The target is 3-dehydroquinate dehydratase from Bacillales: MTMLITFQNKLVPVYFSTDSKQPVQKTMKLLSNILEVKIQNGKRALKKCLDSLISIEIEGSEAILHSKSENDTLALSLY

The starting binder is an antibody Fv, its heavy (H:) and light (L:) chains each numbered sequentially: VH: QVQLQESGPGLVKPSQTLSLTCSFSGFSFSTSAYAIGWIRQPSGKGLEWLAYIYWQGRTYYNPSLKSRLTISKDTSKNQVSLKITSVTAADTAVYFCARVWSLAFNYWGQGTLVTVSS VL: DIQMTQSTSSLSASVGDRVTITCRASQRIDNRLAWYQQKPGKAVKLLIYYASYLQSGVPSRFSGSGSGTDYTLTISSLQQEDFATYFCQQGSFRSSTFGQGTKLEIK

Folding the sequences together gives this model.
């Protein structure tokens, strides 16, 4: 299942696995809040990943961030 | 420079366990959110994904082979291992390891041939 | 399970031709697709990731396009070194599936 978020004025696809245990709406809200905090206050590697974000995959309690830069794929805990 | 290299036994007898090792350099599980995958290719055939292992230790397996596969890592040695139990001639293939990035395999080893024969 | 189908198993072409290789997914994969080049005796090489992004070091004559279930790899002017086998691949966090491959041969 695919949802969209707006992040830094771009639409970013968010992919959910069929094994996701979180309600989609709750997960989208958590993700949106975490991304806004992390772009302001995160470590340099995470900020670089977020600046080049292509898509996000939700796996269990984690969000996997897919970026244009080959070394910048990272994961965030949603909880 | 990212590099990966497979090592394996070359020849394995049917019913035995095949053990493979991927040694890598130019990146580390301890510093970034990477995964290593194993892929195999029988002679003259296509590519078949076998398993992933992620930096936090989470593993995933090809469902058709899951009961026979075990992937593990040794972060201190920059190594990932794959075991395949109860091998048959159908397991004869070149085995590759590769780094996972953006759900793709951006760097591959050169592959190691494993032949299952009596 | 997602199946990836490359309907053409081999293609013949000449240097300078525009070549298109297709790949179809059994369900929507929404750009979670990569293209690879394989030559005998050489490591497999990533060409295109996320459907359309060119991997570093790959010549600009390679491009990827498509959406949903249907994807293409295009070589705009075929070179001698481009004769190889090309694979598409769908990936998720949990699994990966390859197409059967398309062998590109000299005409």
């Amino acid at each position: 299942m695919t949802m969209l978020i707006t992040f830094q004025n771009k639409l970013v696809p968010v992919y959910f696995s069929t094994d996701s245990k979180q309600p989609v709406q709750k997960t989208m809200k958590l993700l949106s809040n975490i991304l806004e905090v992390k772009i302001q206050n995160g470590k340099r590697a995470l900020k670089k990943c977020l600046d080049s974000l292509i898509s996000i995959e939700i796996e269990g309690s984690e969000a996997i961030l897919h970026s244009k830069s080959e070394n910048d794929t990272l994961a965030l805990s949603l909880y | 420079q990212v590099q990966l290299q497979e090592s394996g036994p070359g020849l394995v007898k049917p019913s035995q366990t095949l053990s493979l090792t991927c040694s890598f350099s130019g990146f580390s599980f301890s510093t970034s959110a990477y995964a290593i995958g194993w892929i195999r290719q029988p002679s003259g055939k296509g590519l078949e994904w076998l398993a992933y292992i992620y930096w936090q230790g989470r593993t995933y397996y090809n469902p058709s082979l899951k009961s026979r596969l075990t992937i593990s890592k040794d972060t201190s040695k920059n190594q990932v291992s794959l075991k395949i139990t109860s091998v048959t001639a159908a397991d004869t293939a070149v085995y590759f390891c590769a780094r996972v990035w953006s759900l793709a395999f951006n760097y591959w080893g050169q592959g190691t041939l494993v032949t299952v024969s009596s | 399970d997602i199946q990836m189908t490359q309907s053409t198993s081999s293609l013949s072409a000449s240097v300078g031709d525009r070549v298109t290789i297709t790949c179809r997914a059994s369900q929507r994969i929404d750009n979670r697709l990569a293209w690879y080049q394989q030559k005998p005796g050489k490591a497999v090489k990533l060409l295109i990731y996320y459907a359309s992004y060119l991997q570093s070091g790959v010549p600009s004559r390679f491009s990827g396009s498509g959406s949903g279930t249907d994807y293409t790899l295009t070589i705009s002017s075929l070179q001698q070194e481009d004769f190889a086998t090309y694979f598409c691949q769908q990936g998720s966090f949990r699994s990966s599936t390859f197409g059967q491959g398309t062998k590109l041969e000299i005409k």

All structures and outcomes here are computed predictions, not laboratory measurements.

## H:Trp55 to phenylalanine

In CDR-H2, H:Trp55 rests against the target's Ala75. What does H:p.Trp55Phe do to binding?

It impairs predicted binding, and the mutant cannot be placed reliably on the target. The smaller ring may cover Ala75 less well.

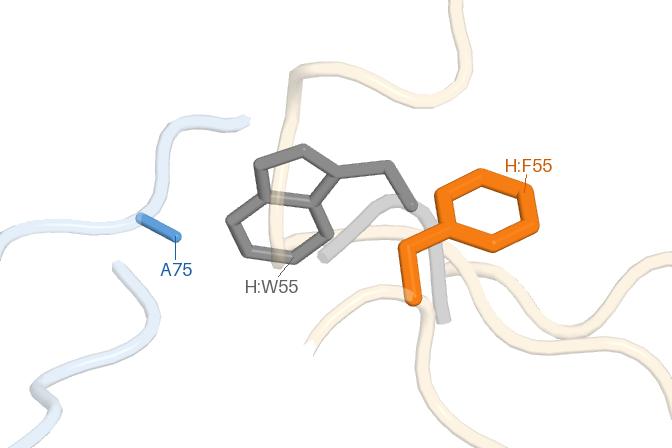
H:p.Trp55Phe beside the target's Ala75, with the old side chain gray, the new one orange and the target blue. Throughout, dashed lines are the polar contacts of just the one model drawn; the text goes by what most predictions agree on, which may be fewer bonds.

## H:Tyr34 to leucine

H:Tyr34, in CDR-H1, hydrogen-bonds to the backbone and side chain of the target's Asn71. Does H:p.Tyr34Leu improve on the template, the best design so far?

No, it is a predicted step backward. No trustworthy complex emerges, but leucine's lack of a hydroxyl for those bonds is a likely cause.

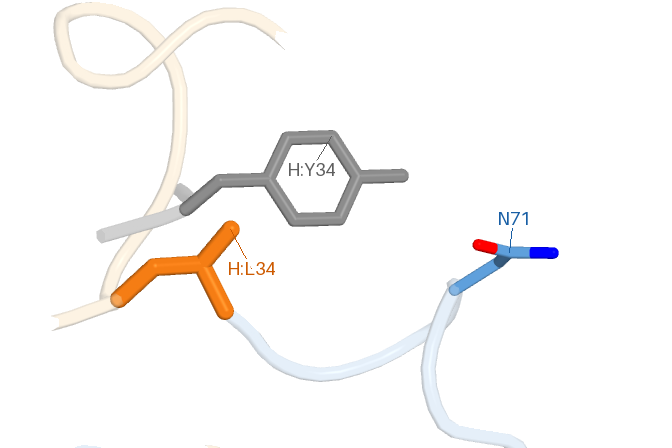
H:p.Tyr34Leu beside the target's Asn71.

## L:Tyr53 to arginine

L:Tyr53, in CDR-L2, lies against the target's Ile54 and Lys68. Does L:p.Tyr53Arg make a weaker binder?

Yes, it is predicted to be weaker, with an uncertain pose. Trading a ring for a positive charge beside lysine may cost packing and add repulsion.

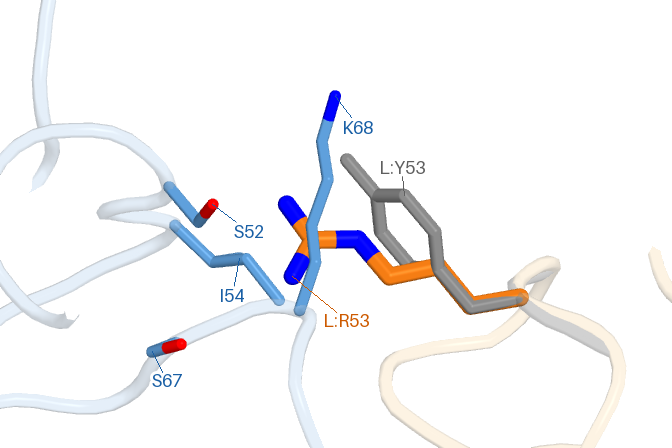
L:p.Tyr53Arg laid onto the template's pose, near the target's Ile54 and Lys68.

## L:Tyr50 to arginine

In the same loop, L:Tyr50 contacts the target's Ile54 and Ser55. How would L:p.Tyr50Arg change engagement?

Modelled engagement weakens, and no dependable structure results. A flexible, charged side chain probably suits Ile54 less than a ring does.

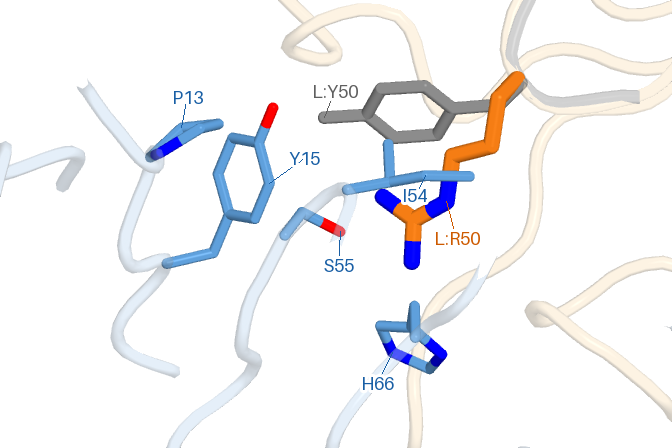
L:p.Tyr50Arg laid onto the template's pose, near the target's Tyr15, Ile54 and Ser55.

## L:Tyr53 to methionine

What happens when L:p.Tyr53Met replaces the ring beside the target's Ile54 and Lys68 with an uncharged chain?

Predicted binding suffers, and the pose is unresolved. Since both methionine and arginine lose here, the flat ring itself seems to matter.

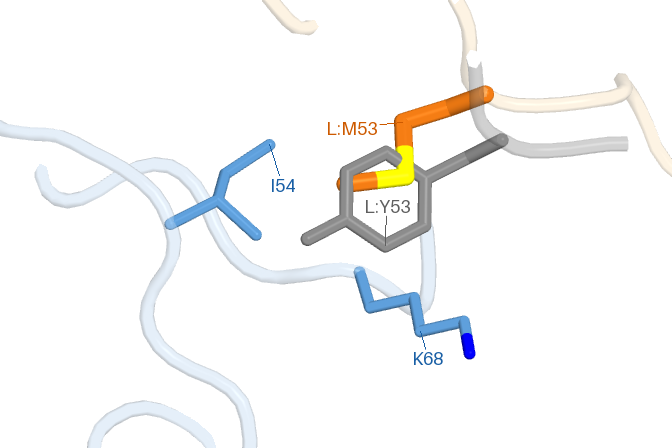
L:p.Tyr53Met beside the target's Ile54 and Lys68.

## L:Asp30 to tyrosine

L:Asp30, in CDR-L1, hydrogen-bonds to the target's Thr2 and touches its Tyr15. Is L:p.Asp30Tyr an improvement?

No, predicted binding falls. The mutant's placement is unclear, but a bulky ring probably cannot reproduce the short carboxylate's bond to Thr2.

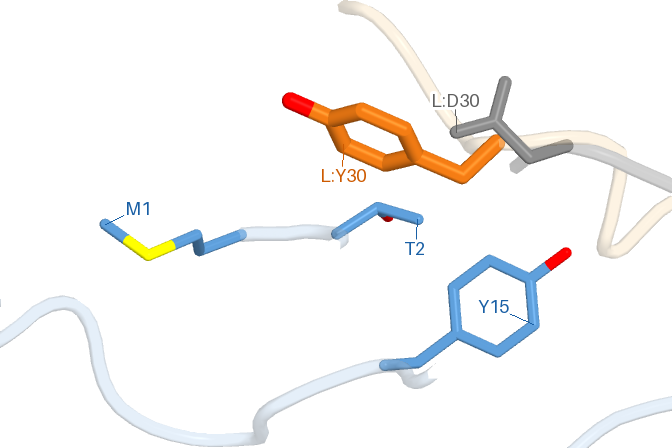
L:p.Asp30Tyr beside the target's Met1, Thr2 and Tyr15.

## H:Tyr107 to glutamate

H:Tyr107, in CDR-H3, leans on the target's Glu70 and hydrogen-bonds to it. Does H:p.Tyr107Glu weaken the binder?

Yes, weaker binding is expected, with no reliable pose. The mutation replaces a hydrogen-bond donor with a negative charge that likely repels Glu70.

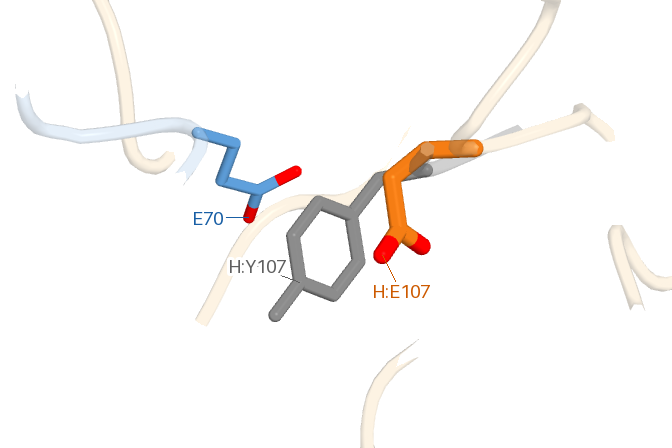
H:p.Tyr107Glu beside the target's Glu70.

## L:Arg32 to leucine

L:Arg32, in CDR-L1, sits against the target's Tyr15. How would L:p.Arg32Leu affect engagement?

It weakens computed engagement and leaves the pose in doubt. Arginine's flat, charged tip can interact favorably with aromatic rings, which may be what leucine lacks.

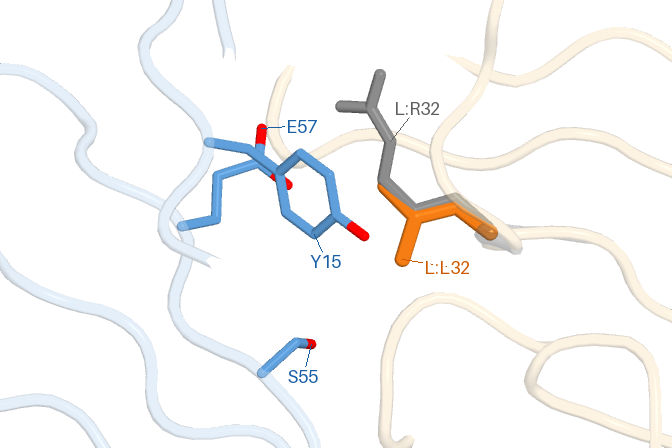
L:p.Arg32Leu laid onto the template's pose, near the target's Tyr15, Ser55 and Glu57.

## H:Ala33 to phenylalanine

H:Ala33, in CDR-H1, only grazes the target's Thr73. What does H:p.Ala33Phe do to binding?

Predicted binding is impaired, so the starting design remains the template. There is no convincing complex to inspect, though a large, rigid ring may not fit here.

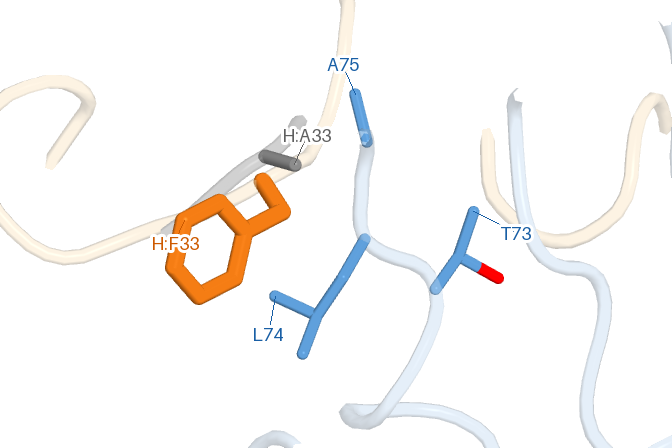
H:p.Ala33Phe laid onto the template's pose, near the target's Thr73, Leu74 and Ala75.

## H:Ser102 to asparagine

H:Ser102, in CDR-H3, hydrogen-bonds to the backbone of the target's Ser67. Does H:p.Ser102Asn beat the template?

Yes, it is a predicted improvement and becomes the template. Asparagine keeps that bond while also packing against and hydrogen-bonding to the target's His66, so its longer reach probably helps. Elsewhere, L:Tyr49 gains contact with the target's Ile54, while H:Arg58 loses a salt bridge to the target's Glu62 and L:Arg94 stops packing against its Glu59.

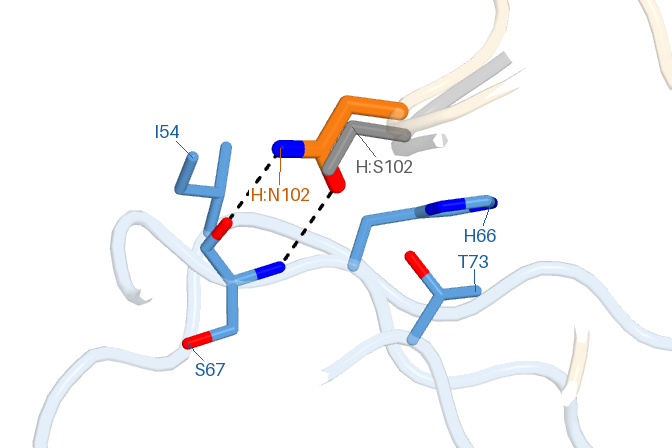
H:p.Ser102Asn beside the target's His66 and Ser67.

## H:Leu103 to asparagine

Next along the loop, H:Leu103 presses against the target's His66. Does H:p.Leu103Asn make a weaker binder?

No, it is predicted to be far stronger, and the mutation is carried forward. Asparagine trades that packing for a hydrogen bond to the target's Glu57, which also gains a salt bridge with L:Arg32. A polar partner probably suits this carboxylate much better than a greasy neighbor.

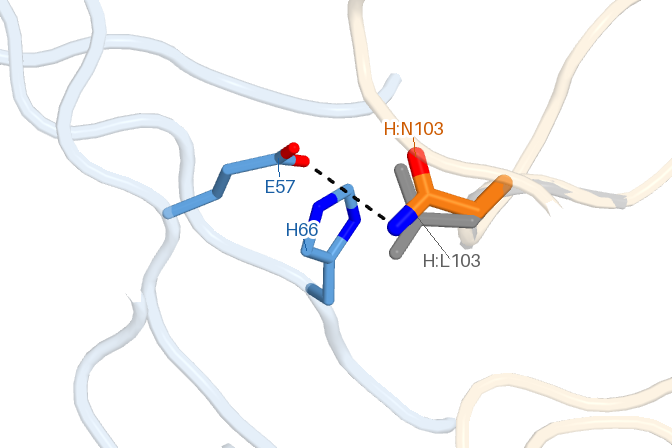
H:p.Leu103Asn beside the target's Glu57 and His66.

## L:Tyr50 to histidine

In this template, L:Tyr50 touches the target's Tyr15, Ile54 and Ser55 and hydrogen-bonds to Tyr15. How would L:p.Tyr50His change engagement?

It strengthens modelled engagement and joins the template. Histidine keeps the Tyr15 bond and Ile54 packing, suggesting that a compact ring serves where arginine does not. The contacts do not explain the gain, however: H:Asn102 loses its bond to the target's His66, and L:Arg32 its bridge to Glu57.

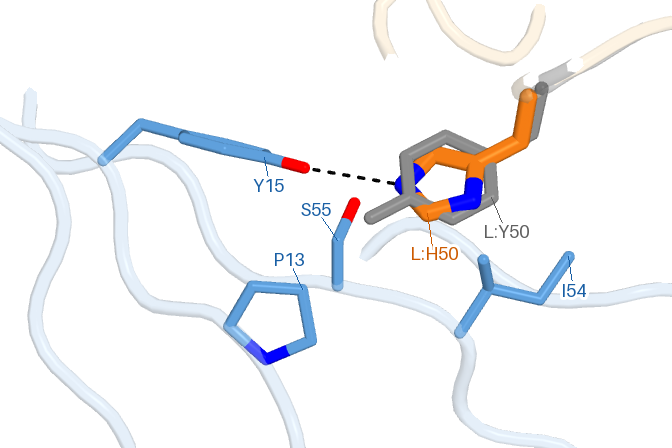
L:p.Tyr50His beside the target's Tyr15, Ile54 and Ser55.

## H:Trp101 to tyrosine

H:Trp101, in CDR-H3, spans the target's Lys68, Ser69 and Glu70, hydrogen-bonding to the Ser69 backbone. How does H:p.Trp101Tyr fare?

Predicted binding drops. Tyrosine still touches Ser69 and Glu70, but loses Lys68 and bonds to the target's Ser67 backbone instead. Tryptophan's broader ring likely covers this loop better, although contacts also shift elsewhere.

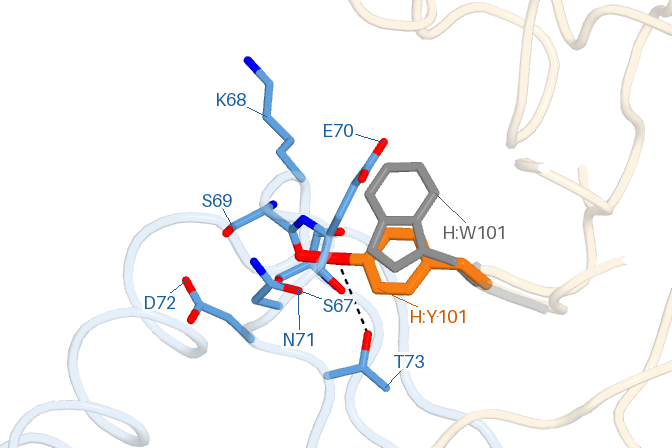
H:p.Trp101Tyr beside the target's Ser67, Lys68, Ser69 and Glu70.

## H:Asn102 to alanine

H:Asn102 now rests on the target's His66 and bonds to its Ser67 backbone. Is H:p.Asn102Ala an improvement?

No, it is a computed step backward. Alanine only brushes His66 and drops the Ser67 bond, probably because it is too short and has no polar group.

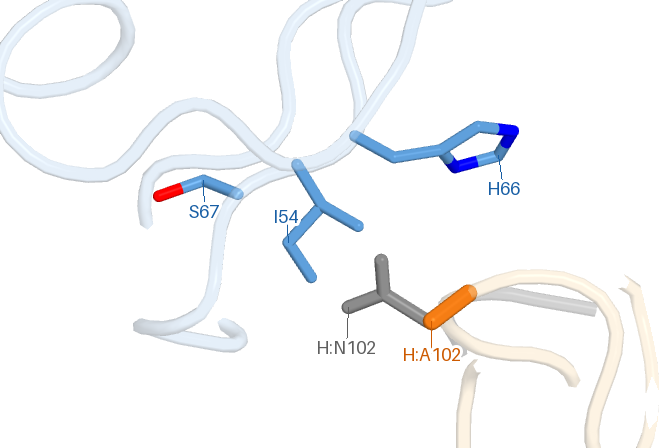
H:p.Asn102Ala beside the target's Ile54, His66 and Ser67.

## H:Arg99 to glycine

H:Arg99, in CDR-H3, hydrogen-bonds to the backbone of the target's Glu70. Does H:p.Arg99Gly weaken the binder?

Yes, it is predicted to be far weaker, with no credible pose. Beyond removing the side chain that makes the bond, glycine may loosen a loop that carries several other contacts.

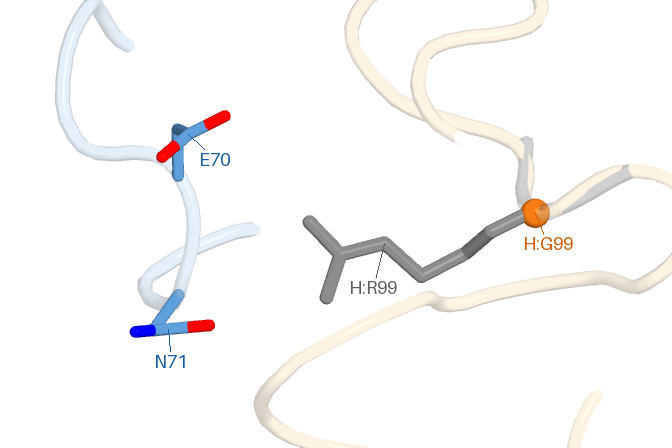
H:p.Arg99Gly laid onto the template's pose, near the target's Glu70 and Asn71.

## H:Ala33 to leucine

H:Ala33 now nestles against the target's Thr73, and their backbones share a hydrogen bond. How would H:p.Ala33Leu change engagement?

Predicted engagement is about the same, so the template keeps alanine. Leucine preserves both interactions and reaches the target's Ile64 and Ala75, but H:Tyr60 loses its bond to the target's Glu59, and L:Phe93 its packing against Glu57. The gains and losses may cancel.

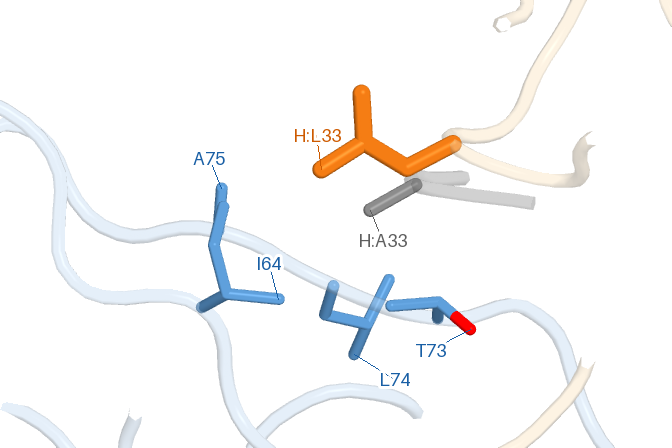
H:p.Ala33Leu beside the target's Ile64, Thr73 and Ala75.

## H:Asn102 to leucine

What happens when H:p.Asn102Leu swaps the amide contacting the target's His66 and Ser67 for a similarly sized hydrophobic group?

Predicted binding is impaired. Leucine touches the target's Ile54, His66 and Ser67 but loses the backbone bond, while H:Arg58 and L:Tyr49 also lose contacts. Together with alanine's result, this suggests that filling the space cannot replace hydrogen bonding.

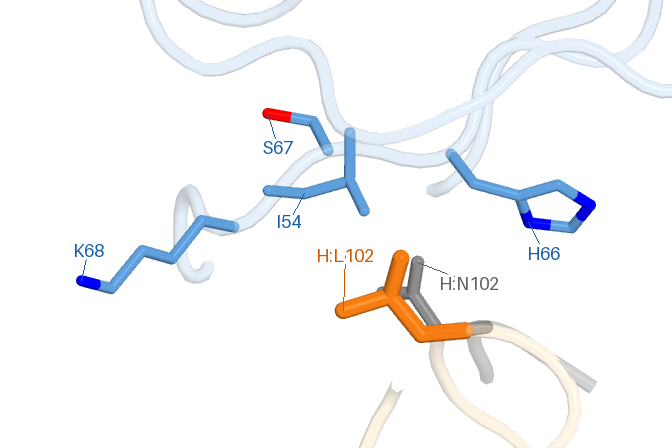
H:p.Asn102Leu beside the target's Ile54, His66 and Ser67.

## L:Arg32 to histidine

L:Arg32 still lies against the target's Tyr15. Does L:p.Arg32His improve on the template?

No, it is a large predicted step backward. Histidine also touches Tyr15, and H:Asn102 even regains its bond to the target's His66, so the contacts leave the drop unexplained. As with leucine, the missing ingredient may be arginine's reach and charge near the target's Tyr15 and Glu57.

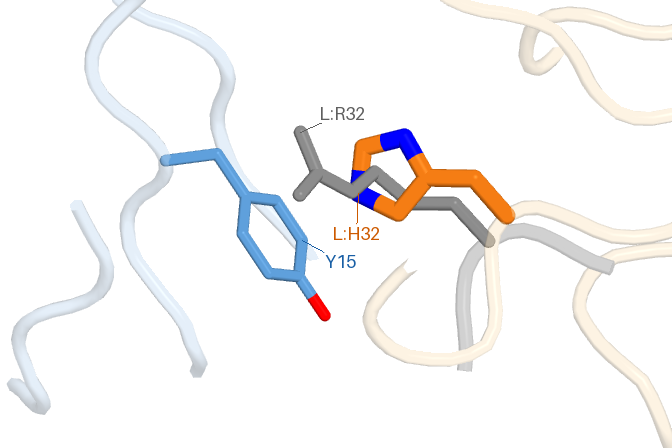
L:p.Arg32His beside the target's Tyr15.

## What the predictions favor

The best design is H:p.Ser102Asn + H:p.Leu103Asn + L:p.Tyr50His, predicted to bind far better than the start through a confidently modelled interface: VH: QVQLQESGPGLVKPSQTLSLTCSFSGFSFSTSAYAIGWIRQPSGKGLEWLAYIYWQGRTYYNPSLKSRLTISKDTSKNQVSLKITSVTAADTAVYFCARVWNNAFNYWGQGTLVTVSS VL: DIQMTQSTSSLSASVGDRVTITCRASQRIDNRLAWYQQKPGKAVKLLIYHASYLQSGVPSRFSGSGSGTDYTLTISSLQQEDFATYFCQQGSFRSSTFGQGTKLEIK

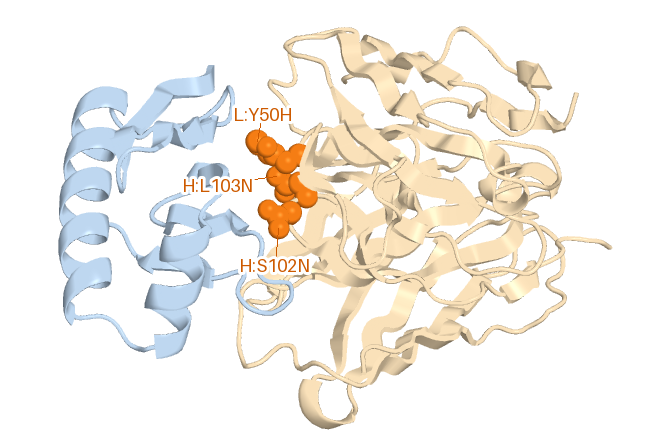
The final complex, with the target pale blue, the binder pale orange and the side chains changed from the start as orange spheres.

In CDR-H3, the predictions favor side chains that hydrogen-bond to the target's backbone from Ser67 to Glu70: long H:Arg99, broad H:Trp101 and polar H:Asn102. They also favor donors facing the target's acids, with H:Asn103 at Glu57 and H:Tyr107 at Glu70. In the other heavy-chain loops, H:Tyr34 is preferred over leucine and H:Trp55 over phenylalanine.

On the light chain, they favor long, positive L:Arg32 beside the target's Tyr15, short, polar L:Asp30 at its Thr2, and the rings of L:His50 and L:Tyr53 against its Ile54.

They argue against placing arginine beside the target's Ile54, putting an acid beside its Glu70, or trading hydrogen-bonding side chains for hydrophobic ones. Extra bulk at H:Ala33 brings no predicted benefit, so a small side chain is enough there.